# Substitutions in a nanobody against a methyltransferase DNA binding domain protein

The target was the methylated-DNA-[protein]-cysteine S-methyltransferase DNA binding domain-containing protein from Actinomycetota.

Target sequence: MDDAYLEAVLDLVATIPPGRAMTYGTVAEVVAERFVAAGEPARGGPRQVGHVMARAGGDVPWWRVVNASGAPPARHLQRALAELRAEATPLVADGTRVALRRAIWFPDEPG

Starting nanobody, numbered sequentially: DVQLVESGGGLVQPGGSLRLSCAASGRTSSISAMGWFRQAPGKEREFIGAIRKYSGSTYYAVSEKGRFTISRDNSKNTLYLQMNSLRPEDTAVYYCAAFAGFTLSFTESTVAYWGQGTLVTVSS

This is the structural model for those sequences.
Amino acid sequence: MDDAYLEAVLDLVATIPPGRAMTYGTVAEVVAERFVAAGEPARGGPRQVGHVMARAGGDVPWWRVVNASGAPPARHLQRALAELRAEATPLVADGTRVALRRAIWFPDEPG
Amino acid sequence: DVQLVESGGGLVQPGGSLRLSCAASGRTSSISAMGWFRQAPGKEREFIGAIRKYSGSTYYAVSEKGRFTISRDNSKNTLYLQMNSLRPEDTAVYYCAAFAGFTLSFTESTVAYWGQGTLVTVSS
């Protein structure tokens, strides 16, 4: 995992608005598109996004990145849910996951 | 918008040291990297170095590697340039620069925001 990929993931995550969320997969897709738009090969995937978030996600709103089911990282589940609730992020009825149909966010990129 | 304010410039003797600061304010969440440029009288503005926001990876112009150290305090949105073993040819206006969004290269043309500059004079 190189520094350019790490920076691209964290830059994107930092822009997710409060009350909204992305999945590891949609983050990976946007980052790959940004590399291609800059003339580079597409690279990365949801697993690589997960590695970046685990390694260096502490300075970004990491609770706004969830899996395809809307579940926050299990290691920090209660802390993530507290942050999501504080931002009024739509959750499913049992409160355990983000309600992705209402919360999913995609940046206006490339602009 | 983002405002960048440099401080710490002044007169210093050859062989001396100086630390410049650059305070960033405004919509700083869009900043992906920060760096320093300088412009000596009659010359083009030249890149000194930059630091990426999240990895903290530093990039330096080849000519200045070893004497200058770039660092950043993310909690204060402040960029630093530590300059050691200063020489008269280091006399210049030093500019803070911010790079926004997805940035692969650090050049004058990729800078999103500039500071006003702070003068460093190295003379006996």

All structures and binding effects described here, however plausible, were computed rather than measured.

## R52Y + L104M

All told, the R52Y + L104M candidate was predicted to bind more strongly than the starting design, and it became the baseline. In CDR2, tyrosine lay against target E7, as arginine had. In CDR3, methionine exchanged leucine's contact with target A38 for target F35 and E40, perhaps through its longer reach. Binder K53 gained a backbone hydrogen bond to target E7, while binder F102 lost target R34. Neither substitution could be credited alone.

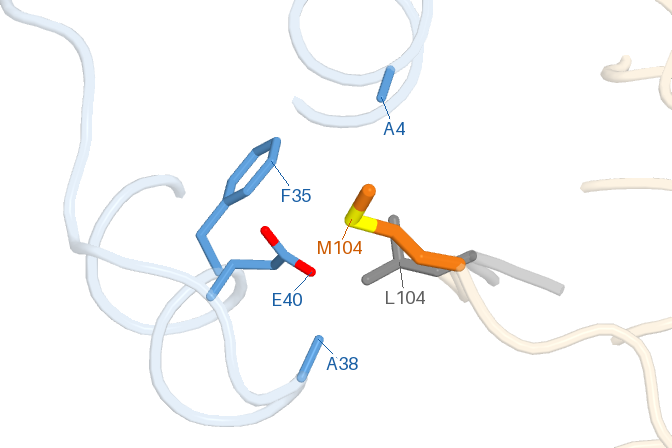
Binder L104M near target A4, F35, A38 and E40, with the old side chain gray, the new one orange and target residues blue. In every panel, a dashed line is a polar contact in that particular model; the text follows the consensus of the predictions, so the two can differ.

## Y52N + S55K

The binder bearing Y52N + S55K fell far short of the baseline in predicted binding. Binder Y52 had rested on target E7, while S55 met target D3 and formed a backbone hydrogen bond to E7. The candidate could not be placed reliably. Although lysine complements these acids in charge, it may have been too long for the site.

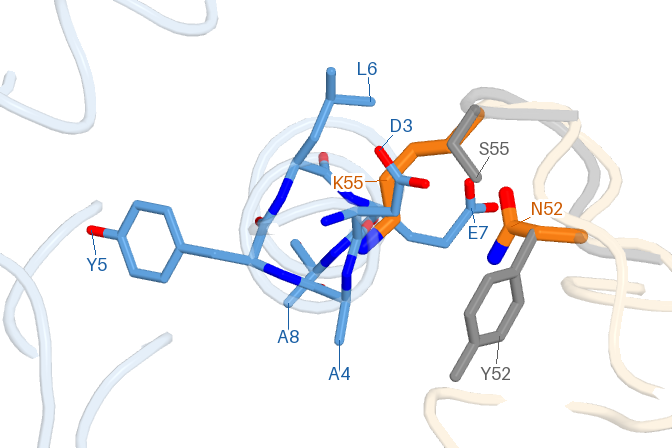
Binder Y52N + S55K laid onto the baseline pose, beside target D3 through A8.

## Y54H + S57R

The Y54H + S57R variant was expected to bind much less tightly than the baseline. In CDR2, Y54 had covered target E7, L10, D11 and V60, and S57 had hydrogen-bonded to target D3. No dependable complex emerged. The smaller, more polar histidine may have suited the hydrophobic target residues L10 and V60 poorly.

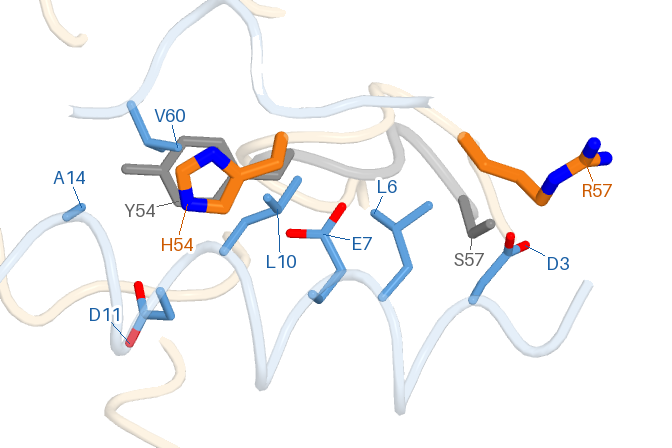
Binder Y54H + S57R with target D3, E7, L10, D11 and V60.

## Y52V + G101H

Overall, Y52V + G101H gave far weaker predicted binding. Valine removed the ring beside target E7, and histidine added bulk in CDR3 where glycine had only grazed target D11. The binding arrangement was uncertain, and either change could have been responsible.

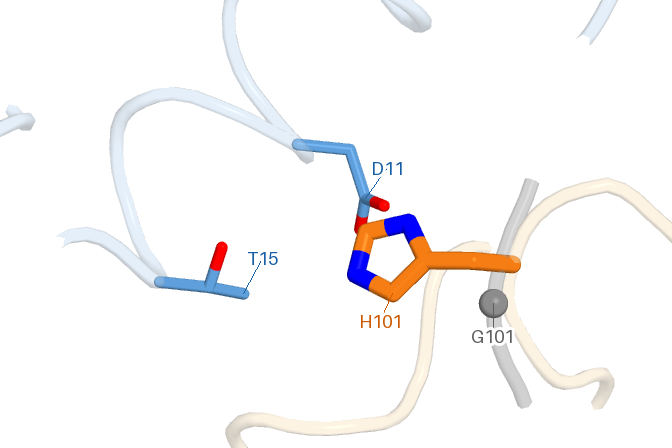
Binder G101H laid onto the baseline pose, near target D11 and T15.

## S32K + Y52G

The candidate carrying S32K + Y52G was computed to underperform the baseline by a wide margin. S32 in CDR1 had sat just within reach of target E7 and D11. Lysine offered those acids a positive charge, but glycine eliminated the Y52 side chain that contacted target E7, and the pair yielded no reliable complex.

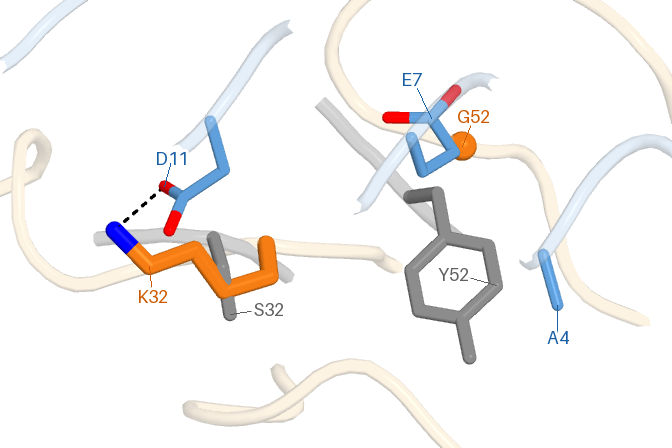
Binder S32K + Y52G with target A4, E7 and D11.

## S57R + Y59K

With S57R + Y59K, the nanobody was modelled as binding much less tightly than the baseline. Both CDR2 positions faced target D3, S57 through a hydrogen bond and Y59 only marginally. The candidate had no well-defined placement, suggesting that opposite charge alone was not enough near this aspartate.

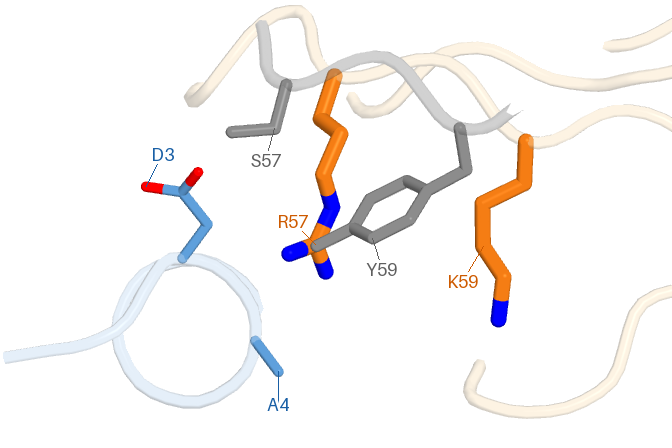
Binder S57R + Y59K beside target D3 and A4.

## Y52S + S57R

Taken together, Y52S + S57R greatly weakened predicted binding. The pair removed both the aromatic ring at target E7 and the short hydroxyl side chain bonded to target D3. Those losses plausibly loosened CDR2, although the new contacts could not be established.

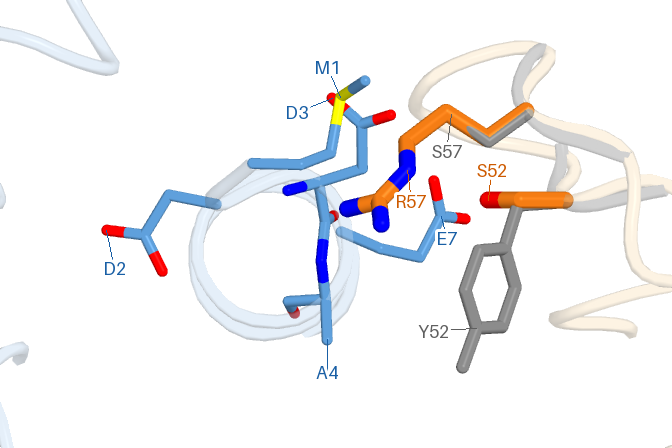
Binder Y52S + S57R laid onto the baseline pose, near target M1 through A4 and E7.

## Y52K + F102M

The binder bearing Y52K + F102M trailed far behind the baseline in the predictions. Binder Y52 had contacted target E7, and F102 in CDR3 had nestled against target A8 and F35. No trustworthy arrangement was found. Flexible chains may have been poor replacements for the flat, rigid rings.

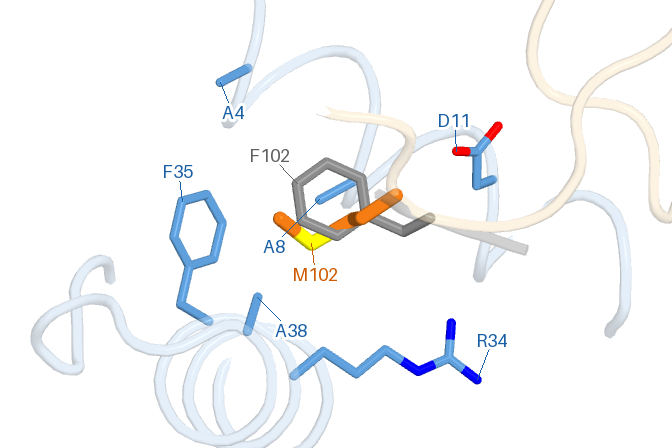
Binder F102M among target A4, A8, R34, F35 and A38.

## S55A + G101P

The S55A + G101P variant was predicted to bind more tightly than the baseline and replaced it. Alanine kept the contact with target D3 and the backbone hydrogen bond to E7, so the serine hydroxyl appeared dispensable. Proline pressed against target D11, which glycine had scarcely reached, and may have stiffened CDR3.

Binder S32 also gained a hydrogen bond to target D11, binder F102 traded target F35 for R34, and binder S57 lost its close fit against target D3. The benefit could not be divided between the substitutions.

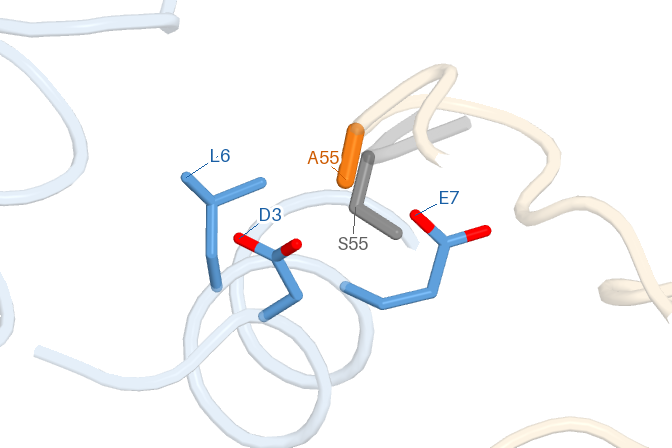
Binder S55A with target D3, L6 and E7.

## Y52N + Y59F

On balance, the Y52N + Y59F candidate was expected to bind more weakly than the new baseline. Binder Y52 had now spanned target D3 and E7, whereas the shorter asparagine reached only E7. Binder position 59 made no consistent contact with either side chain. The contacts therefore pointed to Y52N, without excluding an indirect effect of Y59F.

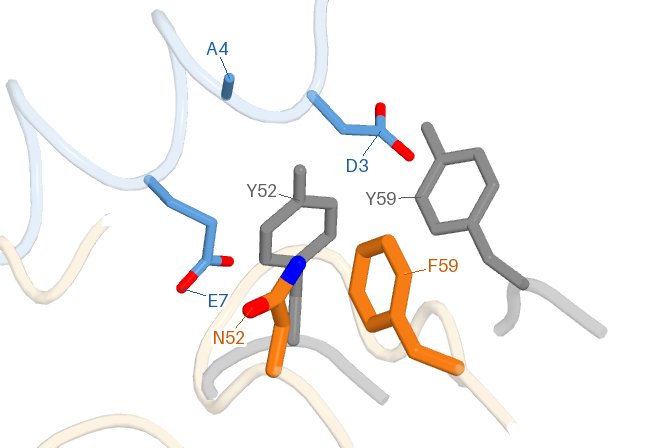
Binder Y52N + Y59F with target D3, A4 and E7.

## Y54V + F102E

The candidate carrying Y54V + F102E was predicted to underperform the baseline severely, and its position on the target was unresolved. Valine was probably too small to span target E7, L10, D11 and V60 as tyrosine had. Glutamate replaced a ring lying against target A8 and R34. It could in principle pair with that arginine, but it also brought negative charge toward an acidic helix.

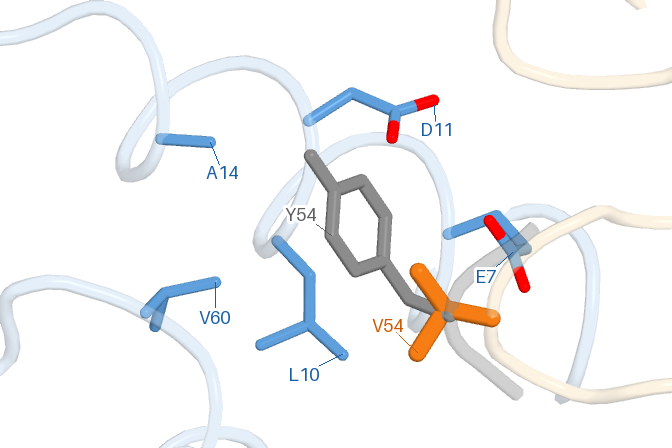
Binder Y54V with target E7, L10, D11, A14 and V60.

## Y54W + P101G

With Y54W + P101G, the nanobody was computed to bind more tightly than the baseline, and both substitutions were carried forward. Tryptophan retained the backbone hydrogen bond to target E7 and the contacts with E7, L10, D11 and V60, and extended to A14. Its larger ring plausibly covered more of this partly hydrophobic patch.

Restoring glycine gave up most of the contact between binder position 101 and target D11. Binder F102 left target R34 for A4 and F35, and binder S57 settled back against target D3. Tryptophan's added reach was a reasonable explanation, but the CDR3 change may also have contributed.

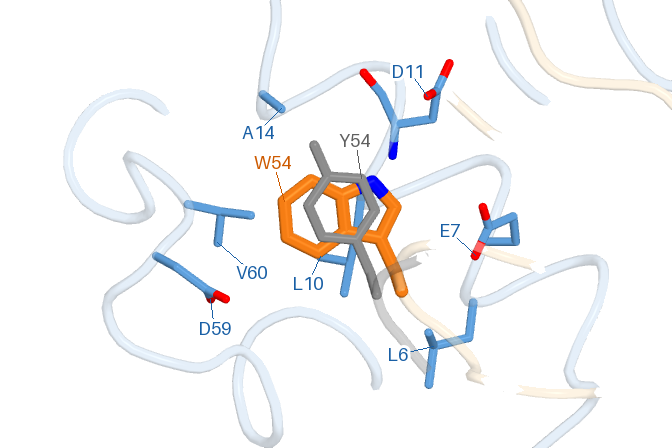
Binder Y54W among target L6, E7, L10, D11, A14, D59 and V60.

## S32R + W54M

All told, S32R + W54M made predicted binding far weaker. Arginine replaced the serine that hydrogen-bonded to target D11, and methionine replaced the broad ring over target L10, A14 and V60. No credible complex was obtained. Hydrophobicity without the ring's shape may have been insufficient, or arginine may have crowded the interface.

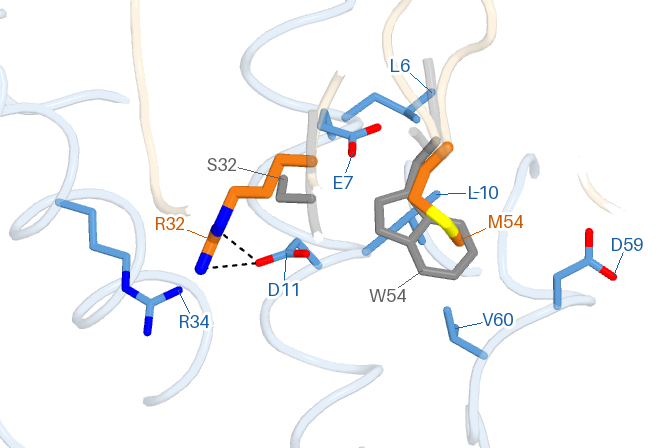
Binder S32R + W54M with target E7, L10, D11, R34 and V60.

## Y52R + W54Y

The binder bearing Y52R + W54Y fared far worse than the baseline in predicted binding. Binder Y52 had contacted target A4 and E7, and W54 had reached target A14. The candidate could not be positioned with confidence, even though both substitutions restored residues that had contacted the target in the starting design. The earlier contacts did not explain so large a decline.

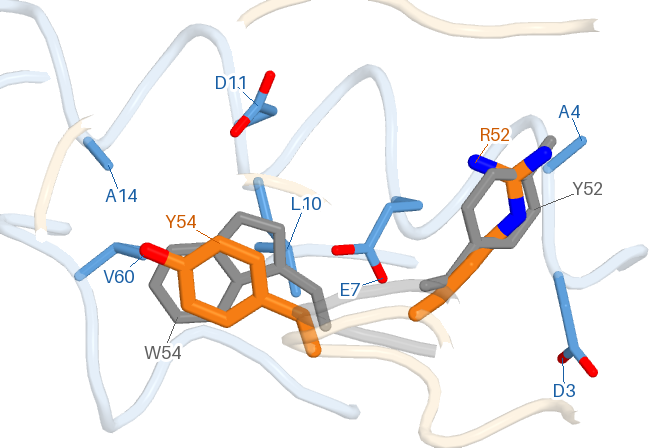
Binder Y52R + W54Y with target A4, E7, L10, D11, A14 and V60.

## S57R + M104Y

The S57R + M104Y variant was expected to bind much less tightly than the baseline. Arginine formed a salt bridge with target D3 in place of serine's hydrogen bond. Tyrosine kept target E40 but exchanged A4 and F35 for A38, and binder F102 also lost target A4. Binder S32, W54 and Y59 gained hydrogen bonds to target E7, D11 and D3, respectively.

The lost nonpolar contacts may have outweighed these gains, since exposed polar interactions compete with water and often add little.

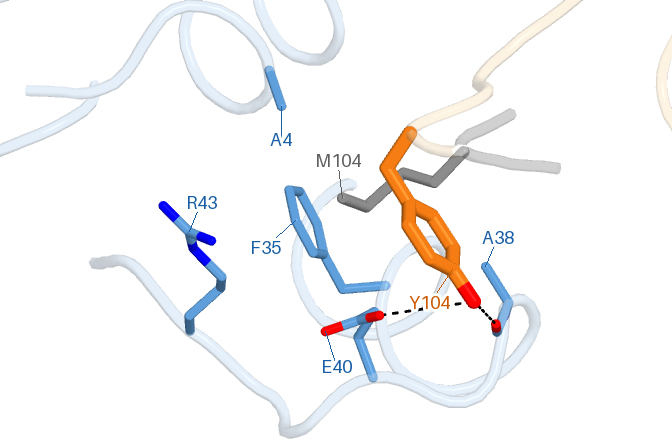
Binder M104Y with target A4, F35, A38, E40 and R43.

## A33R + A55H

Overall, the A33R + A55H candidate was modelled as binding far more weakly. A33 in CDR1 had only brushed target E7, while A55 lay against target D3 and made a backbone hydrogen bond to E7. Larger side chains may have obstructed this close approach, although there was no reliable structure to confirm it.

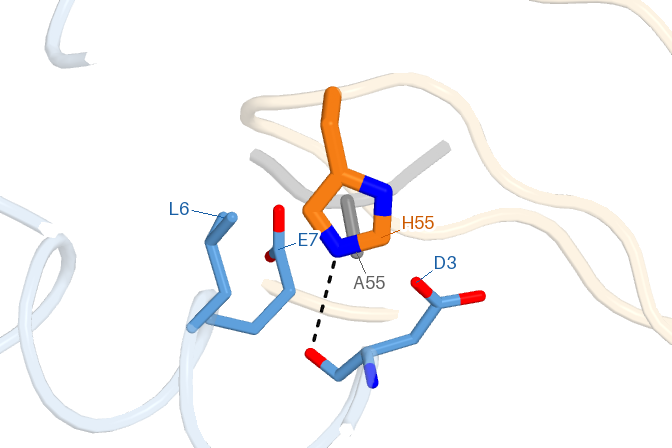
Binder A55H beside target D3, L6 and E7.

## Y59G + G101N

The candidate carrying Y59G + G101N was predicted to fall far below the baseline. Glycine lost tyrosine's faint contact with target D3, and asparagine stayed at the fringe of target D11. The larger changes occurred elsewhere: binder S57 lost its hold on target D3, and binder S32 lost its hydrogen bond to target D11.

That aspartate instead formed a salt bridge with binder K53 and a hydrogen bond with W54, while binder F102 gained target R34. These new interactions apparently did not compensate.

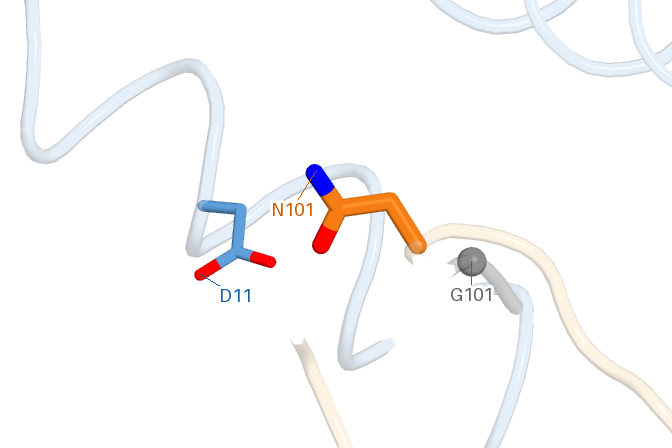
Binder G101N near target D11, with the baseline binder laid onto the new pose.

## W54A + F102Y

With W54A + F102Y, computed binding was much weaker than for the baseline. Alanine removed the ring that had covered target E7, L10, D11, A14 and V60. Tyrosine added a hydroxyl where phenylalanine had met the nonpolar target residues A4, A8 and F35. Either could have been costly, and the complex was too uncertain to distinguish them.

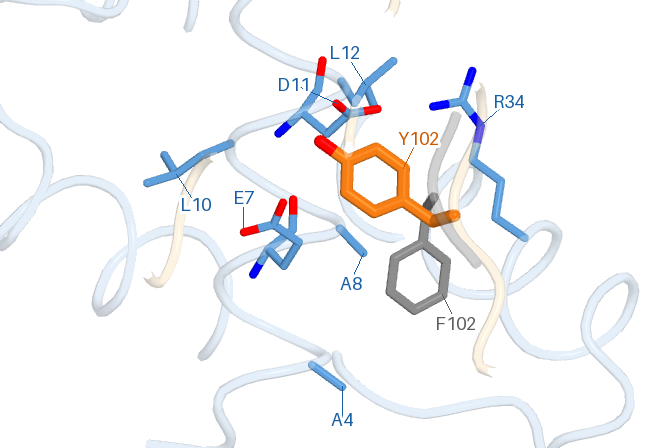
Binder F102Y laid onto the baseline pose, near target A4, E7, A8, D11 and R34.

## R52Y + Y54W + S55A + L104M

The best design overall came from the Y54W + P101G candidate: DVQLVESGGGLVQPGGSLRLSCAASGRTSSISAMGWFRQAPGKEREFIGAIYKWAGSTYYAVSEKGRFTISRDNSKNTLYLQMNSLRPEDTAVYYCAAFAGFTMSFTESTVAYWGQGTLVTVSS

It carried R52Y + Y54W + S55A + L104M, with position 101 back at its original glycine. It was predicted to bind far better than the starting nanobody, and confidence in its modelled interface was moderate.

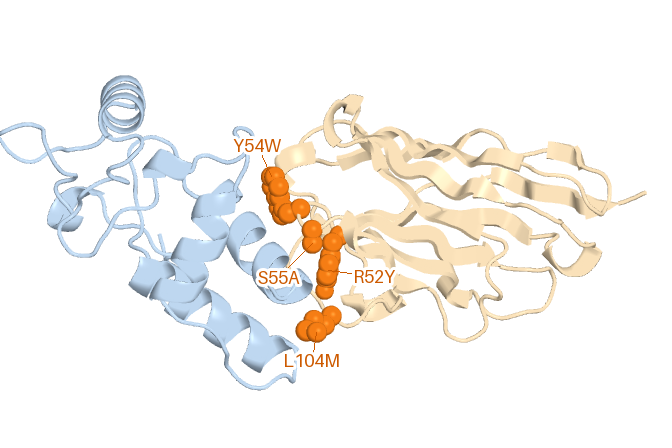
The final complex, with the target pale blue, the binder pale orange and side chains that differ from the start as orange spheres.

## What the predictions favored

The predictions favored a binder that laid CDR2 along the target's N-terminal helix. Tryptophan at binder position 54 covered target L10, A14 and V60 along with E7 and D11, and tyrosine at 52 lay over target A4 and E7. Binder residues 53 to 55 made backbone hydrogen bonds to target E7. Small side chains completed this surface: alanine at 55, and serines at 32 and 57 that hydrogen-bonded to target D11 and D3, respectively.

In CDR3, the favored side chains were nonpolar, with F102 against target A4, A8 and F35, and M104 against target A4, F35 and E40. Glycine and proline at binder position 101 each appeared in improved candidates.

Because substitutions came in pairs, these individual preferences remained inferences. The predictions argued against removing the rings at binder positions 52, 54 and 102, adding polarity at 102, and placing bulky residues at 32, 33, 55 or 57. They also argued against simple charge matching: although the target site was acidic, every candidate that introduced lysine or arginine was predicted to bind far more weakly.